The target is a DUF2249 domain-containing protein from Janibacter.

Target sequence: MTETNLQMAEDIPALDVRPIPRAIRHATVIGALSAIRPGRSLDLVAPHDPQPLLRQVEGLEPGVWSVEYLVEGPEAWTLRLTRAA

Starting minibinder sequence: PSPERIRSFLAARRWIRRVLRRGGHPNARFLARILPDFERFGAENATPEEEAESAEEEAAEEQ

Co-folded model of the target and the binder:
């Protein structure tokens, strides 16, 4: 079996949090992250830099998630969260 | 998990269910894919009372 399918065809799901009601954004994102397998990623689109969410994620699962800013506003922020373990 | 965390997850589950029923949401395909994880969370963590309260909230939100 070639390794190509595991790397090239890997679809990184995107979750746009802007239409999610503010009261449930963090729970929705955290629940979505629990569905991501180690080595896989989720892209988040947010209306602002989501530092409070990122702090909560790090607090819940220290060292599990790495974050890459793909777009840094000003209109929208896109972050790629990758699960290391 | 804390009662507050359970309540928040159940609220997110209600929202996901509503979005999928109504359709047209930009996240719909992704939300459909993760809904089973939210259903499992409820089954593993919520008491029957918490589930009943969530069902009442869901009915109220649909009016």
């Amino acid at each position: 079996m070639t390794e190509t399918n595991l790397q090239m065809a890997e679809d990184i799901p995107a979750l746009d949090v802007r239409p999610i009601p503010r009261a449930i954004r963090h729970a929705t994102v955290i629940g979505a992250l629990s569905a991501i397998r180690p080595g896989r990623s989720l892209d988040l689109v947010a209306p602002h830099d989501p530092q409070p969410l990122l702090r909560q994620v790090e607090g819940l699962e220290p060292g599990v998630w790495s974050v890459e800013y793909l777009v840094e506003g000003p209109e929208a922020w896109t972050l790629r969260l990758t699960r290391a373990a | 998990p804390s009662p507050e965390r359970i309540r928040s997850f159940l609220a997110a589950r209600r929202w996901i269910r509503r979005v999928l029923r109504r359709g047209g949401h930009p996240n719909a395909r992704f939300l459909a894919r993760i809904l089973p994880d939210f259903e499992r969370f409820g089954a593993e963590n919520a008491t029957p009372e918490e589930e009943a309260e969530s069902a009442e909230e869901e009915a109220a939100e649909e009016q």

All structures and outcomes here come from computed predictions of the interface, not from measurements.

## Mutant 1

The sequence containing N27K is predicted to bind far more loosely than its parent, the starting design. N27, in the binder's helix 2, lies against target L15 and D16 and hydrogen-bonds to the D16 backbone. With lysine, no reliable complex emerges. The longer, charged side chain probably cannot reproduce the short amide's bonding geometry.

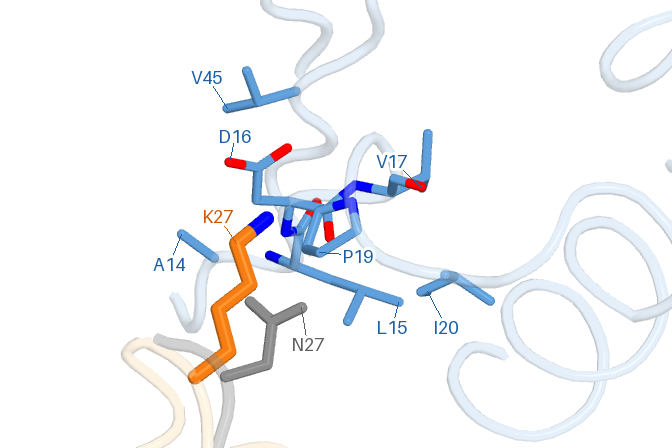
N27K laid onto the parent's pose near target L15 and D16, with the old side chain gray, the new one orange and target residues blue. Only one of the repeated predictions is pictured each time, with dashes for its possible hydrogen bonds; the text counts only contacts that most of the models share.

## Mutant 2

The binder bearing R5K, P26E, R33Q and I34E is predicted to engage the target far less tightly than the parent does. In the parent, R5 meets target L60 and I34 meets target A32, while P26 and R33 only graze the surface. The mutant cannot be placed with confidence. A carboxylate against nonpolar A32 is a plausible cause, but no substitution is isolated.

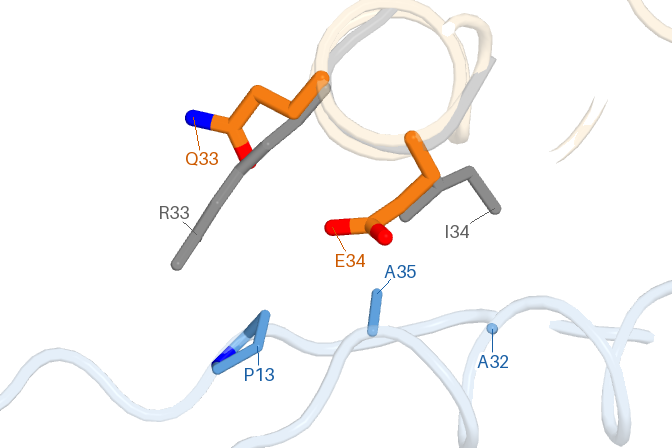
I34E and R33Q laid onto the parent's pose, with target P13, A32 and A35.

## Mutant 3

Together, S8V, W15I, D37L and F38H produce much weaker predicted binding. The parent's W15, in helix 1, spans target I20, P21 and I24. Its F38 covers target T28 and G31, D37 meets target A35, and S8 makes only light contact. The mutant's binding mode is uncertain, perhaps because shrinking two aromatic side chains removes too much nonpolar surface.

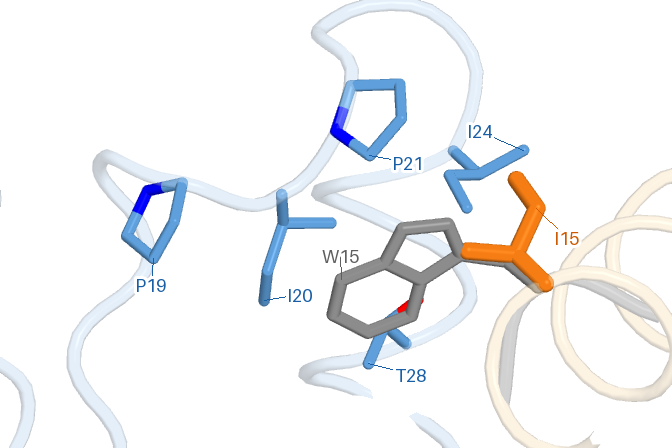
W15I laid onto the parent's pose, with target I20, P21 and I24.

## Mutant 4

The combination of R5Y, A11G, A12T and I34M is a large predicted regression from the parent. Binder A12 fits against target A27 and T28, with A11 brushing target I24, while R5 and I34 contact target L60 and A32, respectively. No dependable pose remains. Glycine and threonine both favor helices less than alanine does, so helix 1 may suffer, although the other substitutions could contribute.

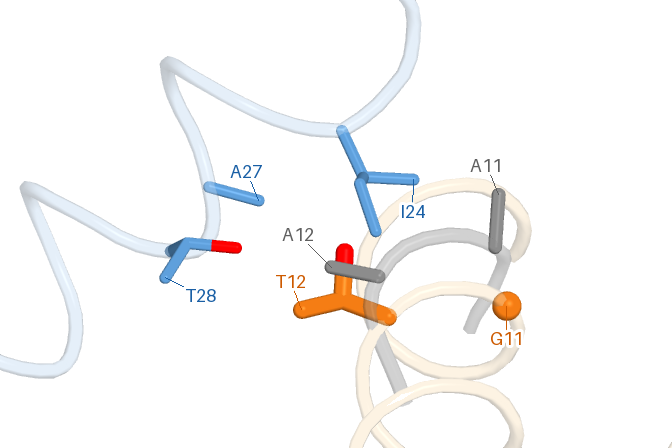
A12T and A11G beside target I24, A27 and T28.

## Mutant 5

If the binder undergoes F30E, its complex with the target is expected to form less readily. From helix 2, F30 nestles among target P13, L15, A32 and L42. Glutamate gives up those contacts and merely skims target A14. A charged group seems poorly suited to this hydrophobic patch.

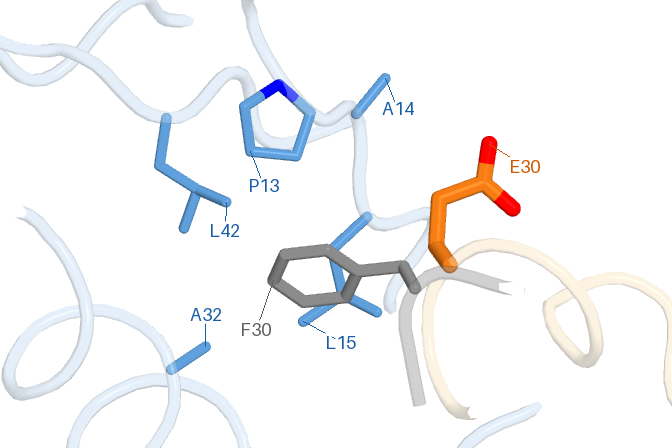
F30E among target P13, A14, L15, A32 and L42.

## Mutant 6

The sequence containing F9I, F30Y, L31V and F38A is predicted to bind far more loosely. Binder L31 has no consistent target contact, but F30 occupies the hydrophobic patch, and F9 and F38 both rest on the target helix around G31. With all three phenylalanines changed, no convincing complex appears. Glycine leaves room for a broad neighboring side chain, so losing both rings there may be costly.

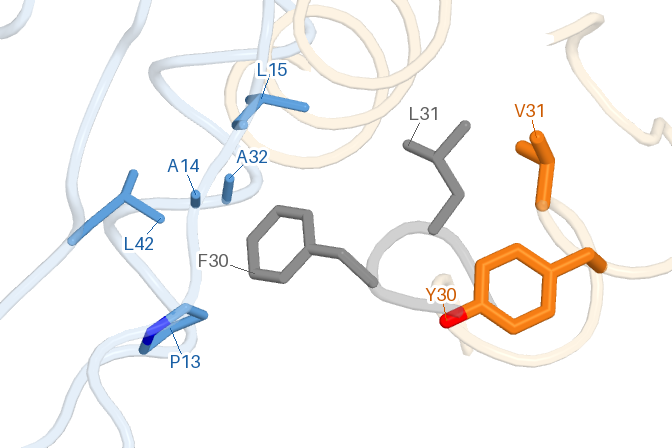
F30Y and L31V laid onto the parent's pose, with target P13, L15, A32 and L42.

## Mutant 7

The binder bearing F9L engages the target less tightly than the parent in the prediction. F9, in helix 1, contacts target I30 and G31, whereas leucine settles against target A27 instead. Both side chains are hydrophobic, which suggests that the ring's reach or flat shape matters.

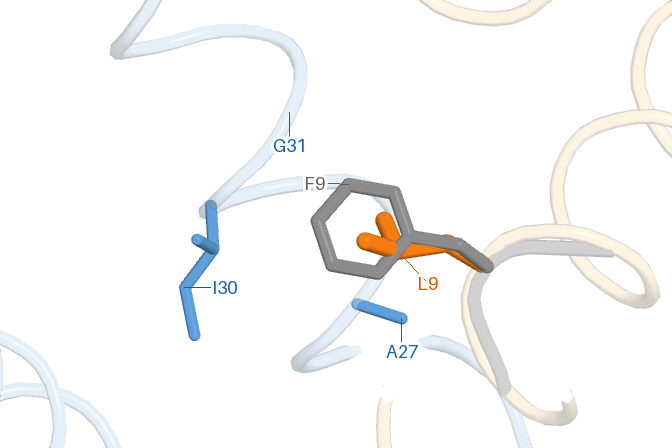
F9L beside target A27, I30 and G31.

## Mutant 8

What D37V produces is much tighter predicted binding. The aspartate in binder helix 2 lies against target A35. Valine meets target G31 instead, and the binder's neighboring F38 gains contact with target A27. A compact nonpolar group probably covers this part of the target helix without the cost of stripping water from a charge. This mutant becomes the parent.

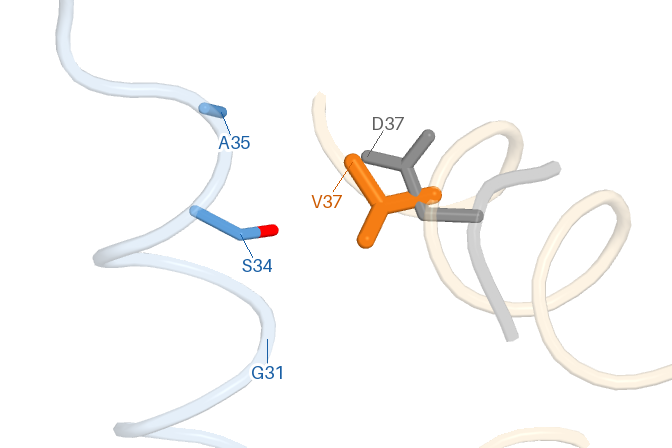
D37V beside target G31, S34 and A35.

## Mutant 9

S8E registers as a predicted step back from the new parent. In helix 1, serine lightly touches target I24 and A27, and glutamate adds only a glancing contact with target A23. Elsewhere, binder P26 loses its packing against target P19. That loss may matter, but the local contacts do not explain the decline.

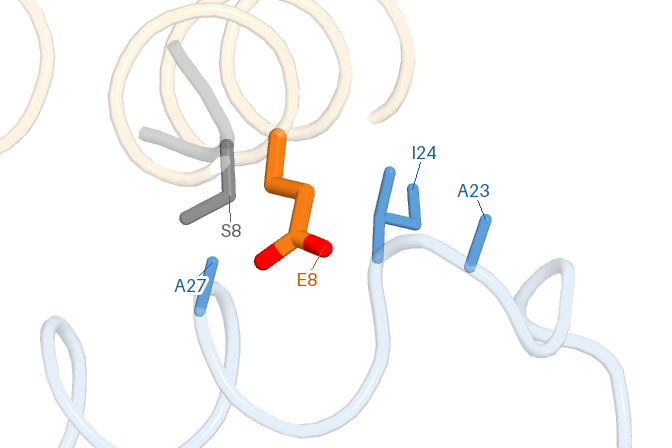
S8E beside target A23, I24 and A27.

## Mutant 10

If the binder undergoes F30L, the complex is expected to form more readily. Of the phenylalanine's target partners, P13, L15, A32 and L42, leucine retains only L15. Binder F9 and P26 also lose their packing against target G31 and P19, respectively. Leucine preserves the nonpolar character that glutamate removes and may fit more easily, but the contacts alone do not account for the gain. F30L joins D37V in the parent.

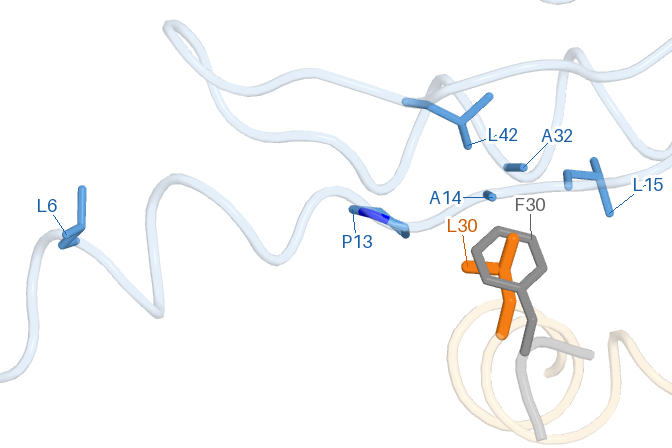
F30L among target P13, L15, A32 and L42.

## Mutant 11

The sequence containing F9Y, A12M, H25I and F38S is computed to bind far more loosely. In the current parent, F9 contacts target A27 and I30, A12 meets target I24, the loop residue H25 meets target P19, and F38 covers target A27, T28 and G31. The mutant has no trustworthy pose. Crowding in helix 1 and loss of the ring at 38 are both possible causes.

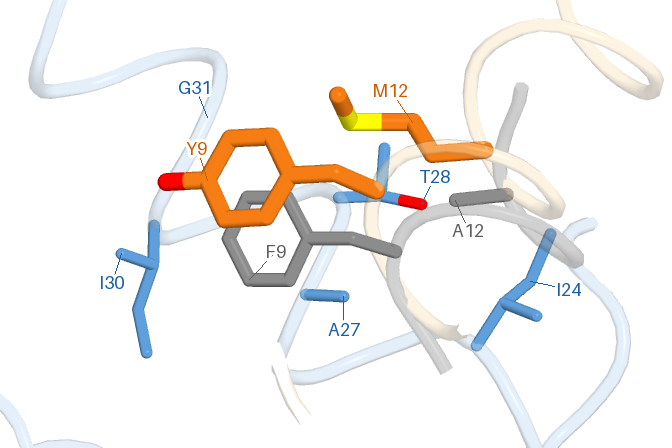
A12M and F9Y near target I24, A27, T28, I30 and G31.

## Mutant 12

The binder bearing R5E, S8D, F9Y and I34T is predicted to hold the target far less tightly than the parent does. Position 5 loses target L60, and position 9 keeps target A27 but loses I30. D8 remains peripheral, T34 still meets target A32, and binder L30 gains target L42. Added polarity against a largely nonpolar surface may be responsible, though the four effects cannot be separated here.

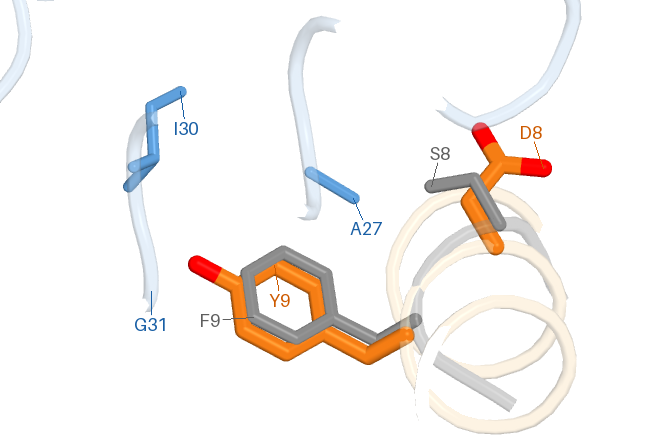
F9Y and S8D near target A27, I30 and G31.

## Mutant 13

Combining R5Q, L31K, I34L and F38Y produces much weaker modelled binding. The parent's R5 contacts target L60, while its I34 and F38 lie along the target helix from A27 to A32, and its L31 just reaches target T28. The mutant's placement is unresolved. A new charge and a hydroxyl near that helix could both be hard to accommodate.

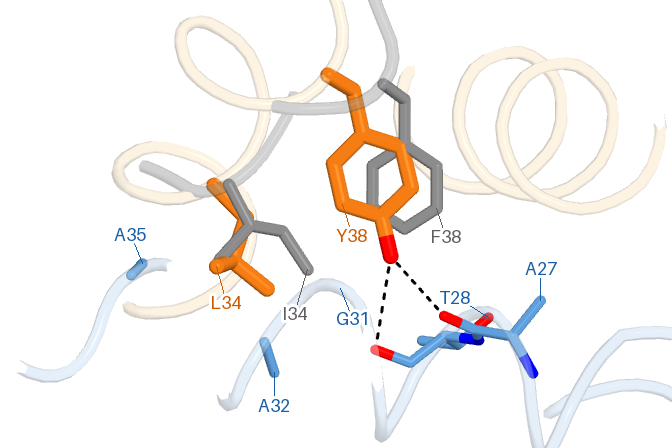
F38Y and I34L along target A27, T28, G31, A32 and A35.

## Mutant 14

F9Y alone is a large predicted regression from the parent. Phenylalanine contacts target A27 and I30, but tyrosine keeps only A27. The side chains differ by one hydroxyl, which presumably lacks room or a hydrogen-bonding partner. This substitution could therefore explain much of the decline in mutants 11 and 12.

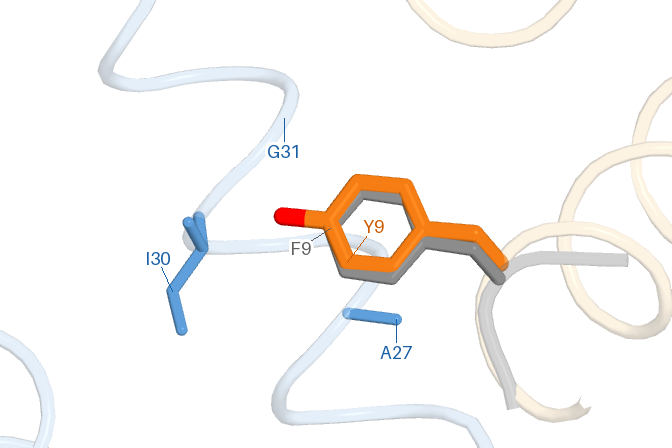
F9Y beside target A27, I30 and G31.

## Mutant 15

If the binder takes on S8E, P26V, E39D and G42V, its complex is expected to form more readily. E8 grazes target I24 and A27 as serine does. In the loop, V26 lightly touches target D16 and P19, where the parent's proline has no persistent contact. Positions 39 and 42 in helix 2 have no steady partner before or after. Binder N27 gains packing against target D16, while F9 loses target I30.

Because S8E alone is unfavorable in an earlier parent, the benefit may come from the other changes, perhaps through an adjusted loop, but none is tested separately. All four pass into the parent.

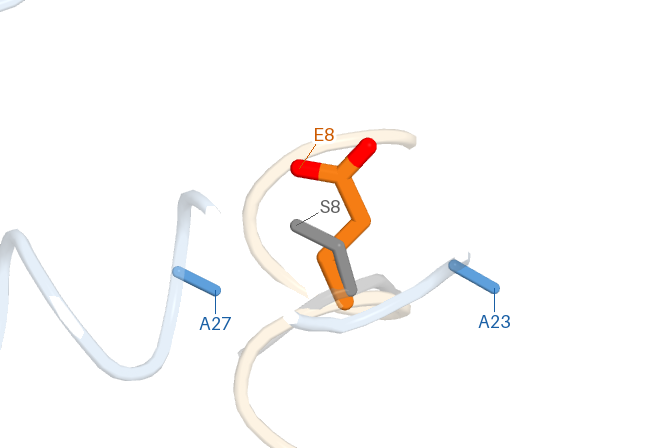
S8E near target A23 and A27.

## Mutant 16

The sequence containing R5H, A11E, A12Y and L30I is predicted to bind more loosely, and it adopts a different pose. Position 5 leaves its light contacts with target I30, Q56 and L60 to lie against target P19 and hydrogen-bond to its backbone. Position 12 moves from target I24 to P19 and I20, E11 has no lasting contact, and position 30 trades target L15 for P13, A32 and I36. The bulky tyrosine may force this rearrangement, and the new hydrogen bond apparently does not compensate.

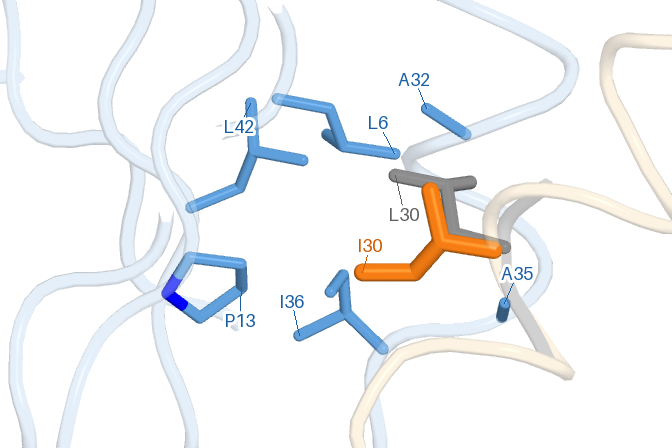
L30I with the parent laid onto the new pose, near target P13, A32 and I36.

## Mutant 17

The binder bearing F9L is predicted to engage the target far less tightly than the current parent does. F9 rests against target A27 and G31, whereas leucine makes no stable contact, and binder V37 also loses target G31. The penalty exceeds that in mutant 7, suggesting that the ring now helps seat the neighboring helix as well.

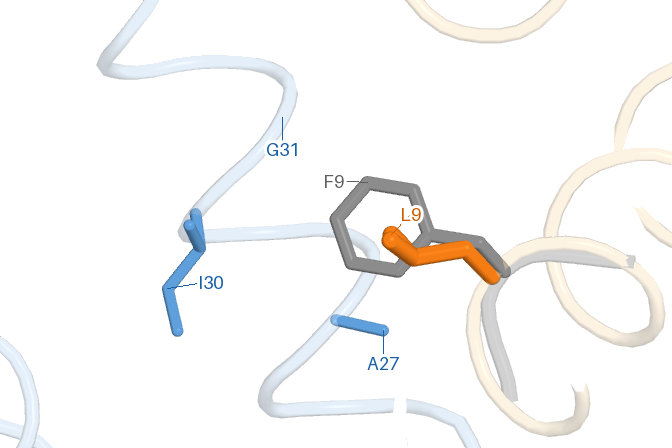
F9L near target A27, I30 and G31.

## The resulting design

Mutant 15 is the best design overall, with a confidently modelled interface and far better predicted binding than the start. It carries S8E, P26V, F30L, D37V, E39D and G42V.

Final sequence: PSPERIREFLAARRWIRRVLRRGGHVNARLLARILPVFDRFVAENATPEEEAESAEEEAAEEQ

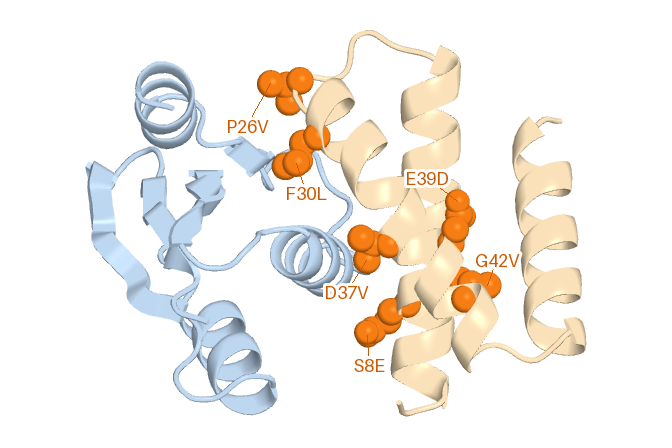
The final complex, with the target pale blue, the binder pale orange and side chains that differ from the start as orange spheres.

The predictions favor a nonpolar binder face against the target helix that bears A27, T28, G31 and A32, supplied here by F9, I34, V37 and F38. Single substitutions support phenylalanine over leucine or tyrosine at 9, and valine over aspartate at 37. Along the target strand, they favor asparagine over lysine at binder position 27, where it bonds to the target D16 backbone. Position 30, beside target L15, prefers a hydrophobic residue, with leucine ahead of phenylalanine despite its fewer contacts.

Binder A12, W15 and H25 cover the target loop from P19 to I24. Keeping 12 small, 15 and 38 aromatic, 25 as histidine and 34 nonpolar is consistent with the predictions, although these positions change only in combinations. The predictions disfavor lysine at 27, acidic residues at 30 or 37, a smaller or hydroxyl-bearing side chain at 9, and replacing several packed interface residues at once.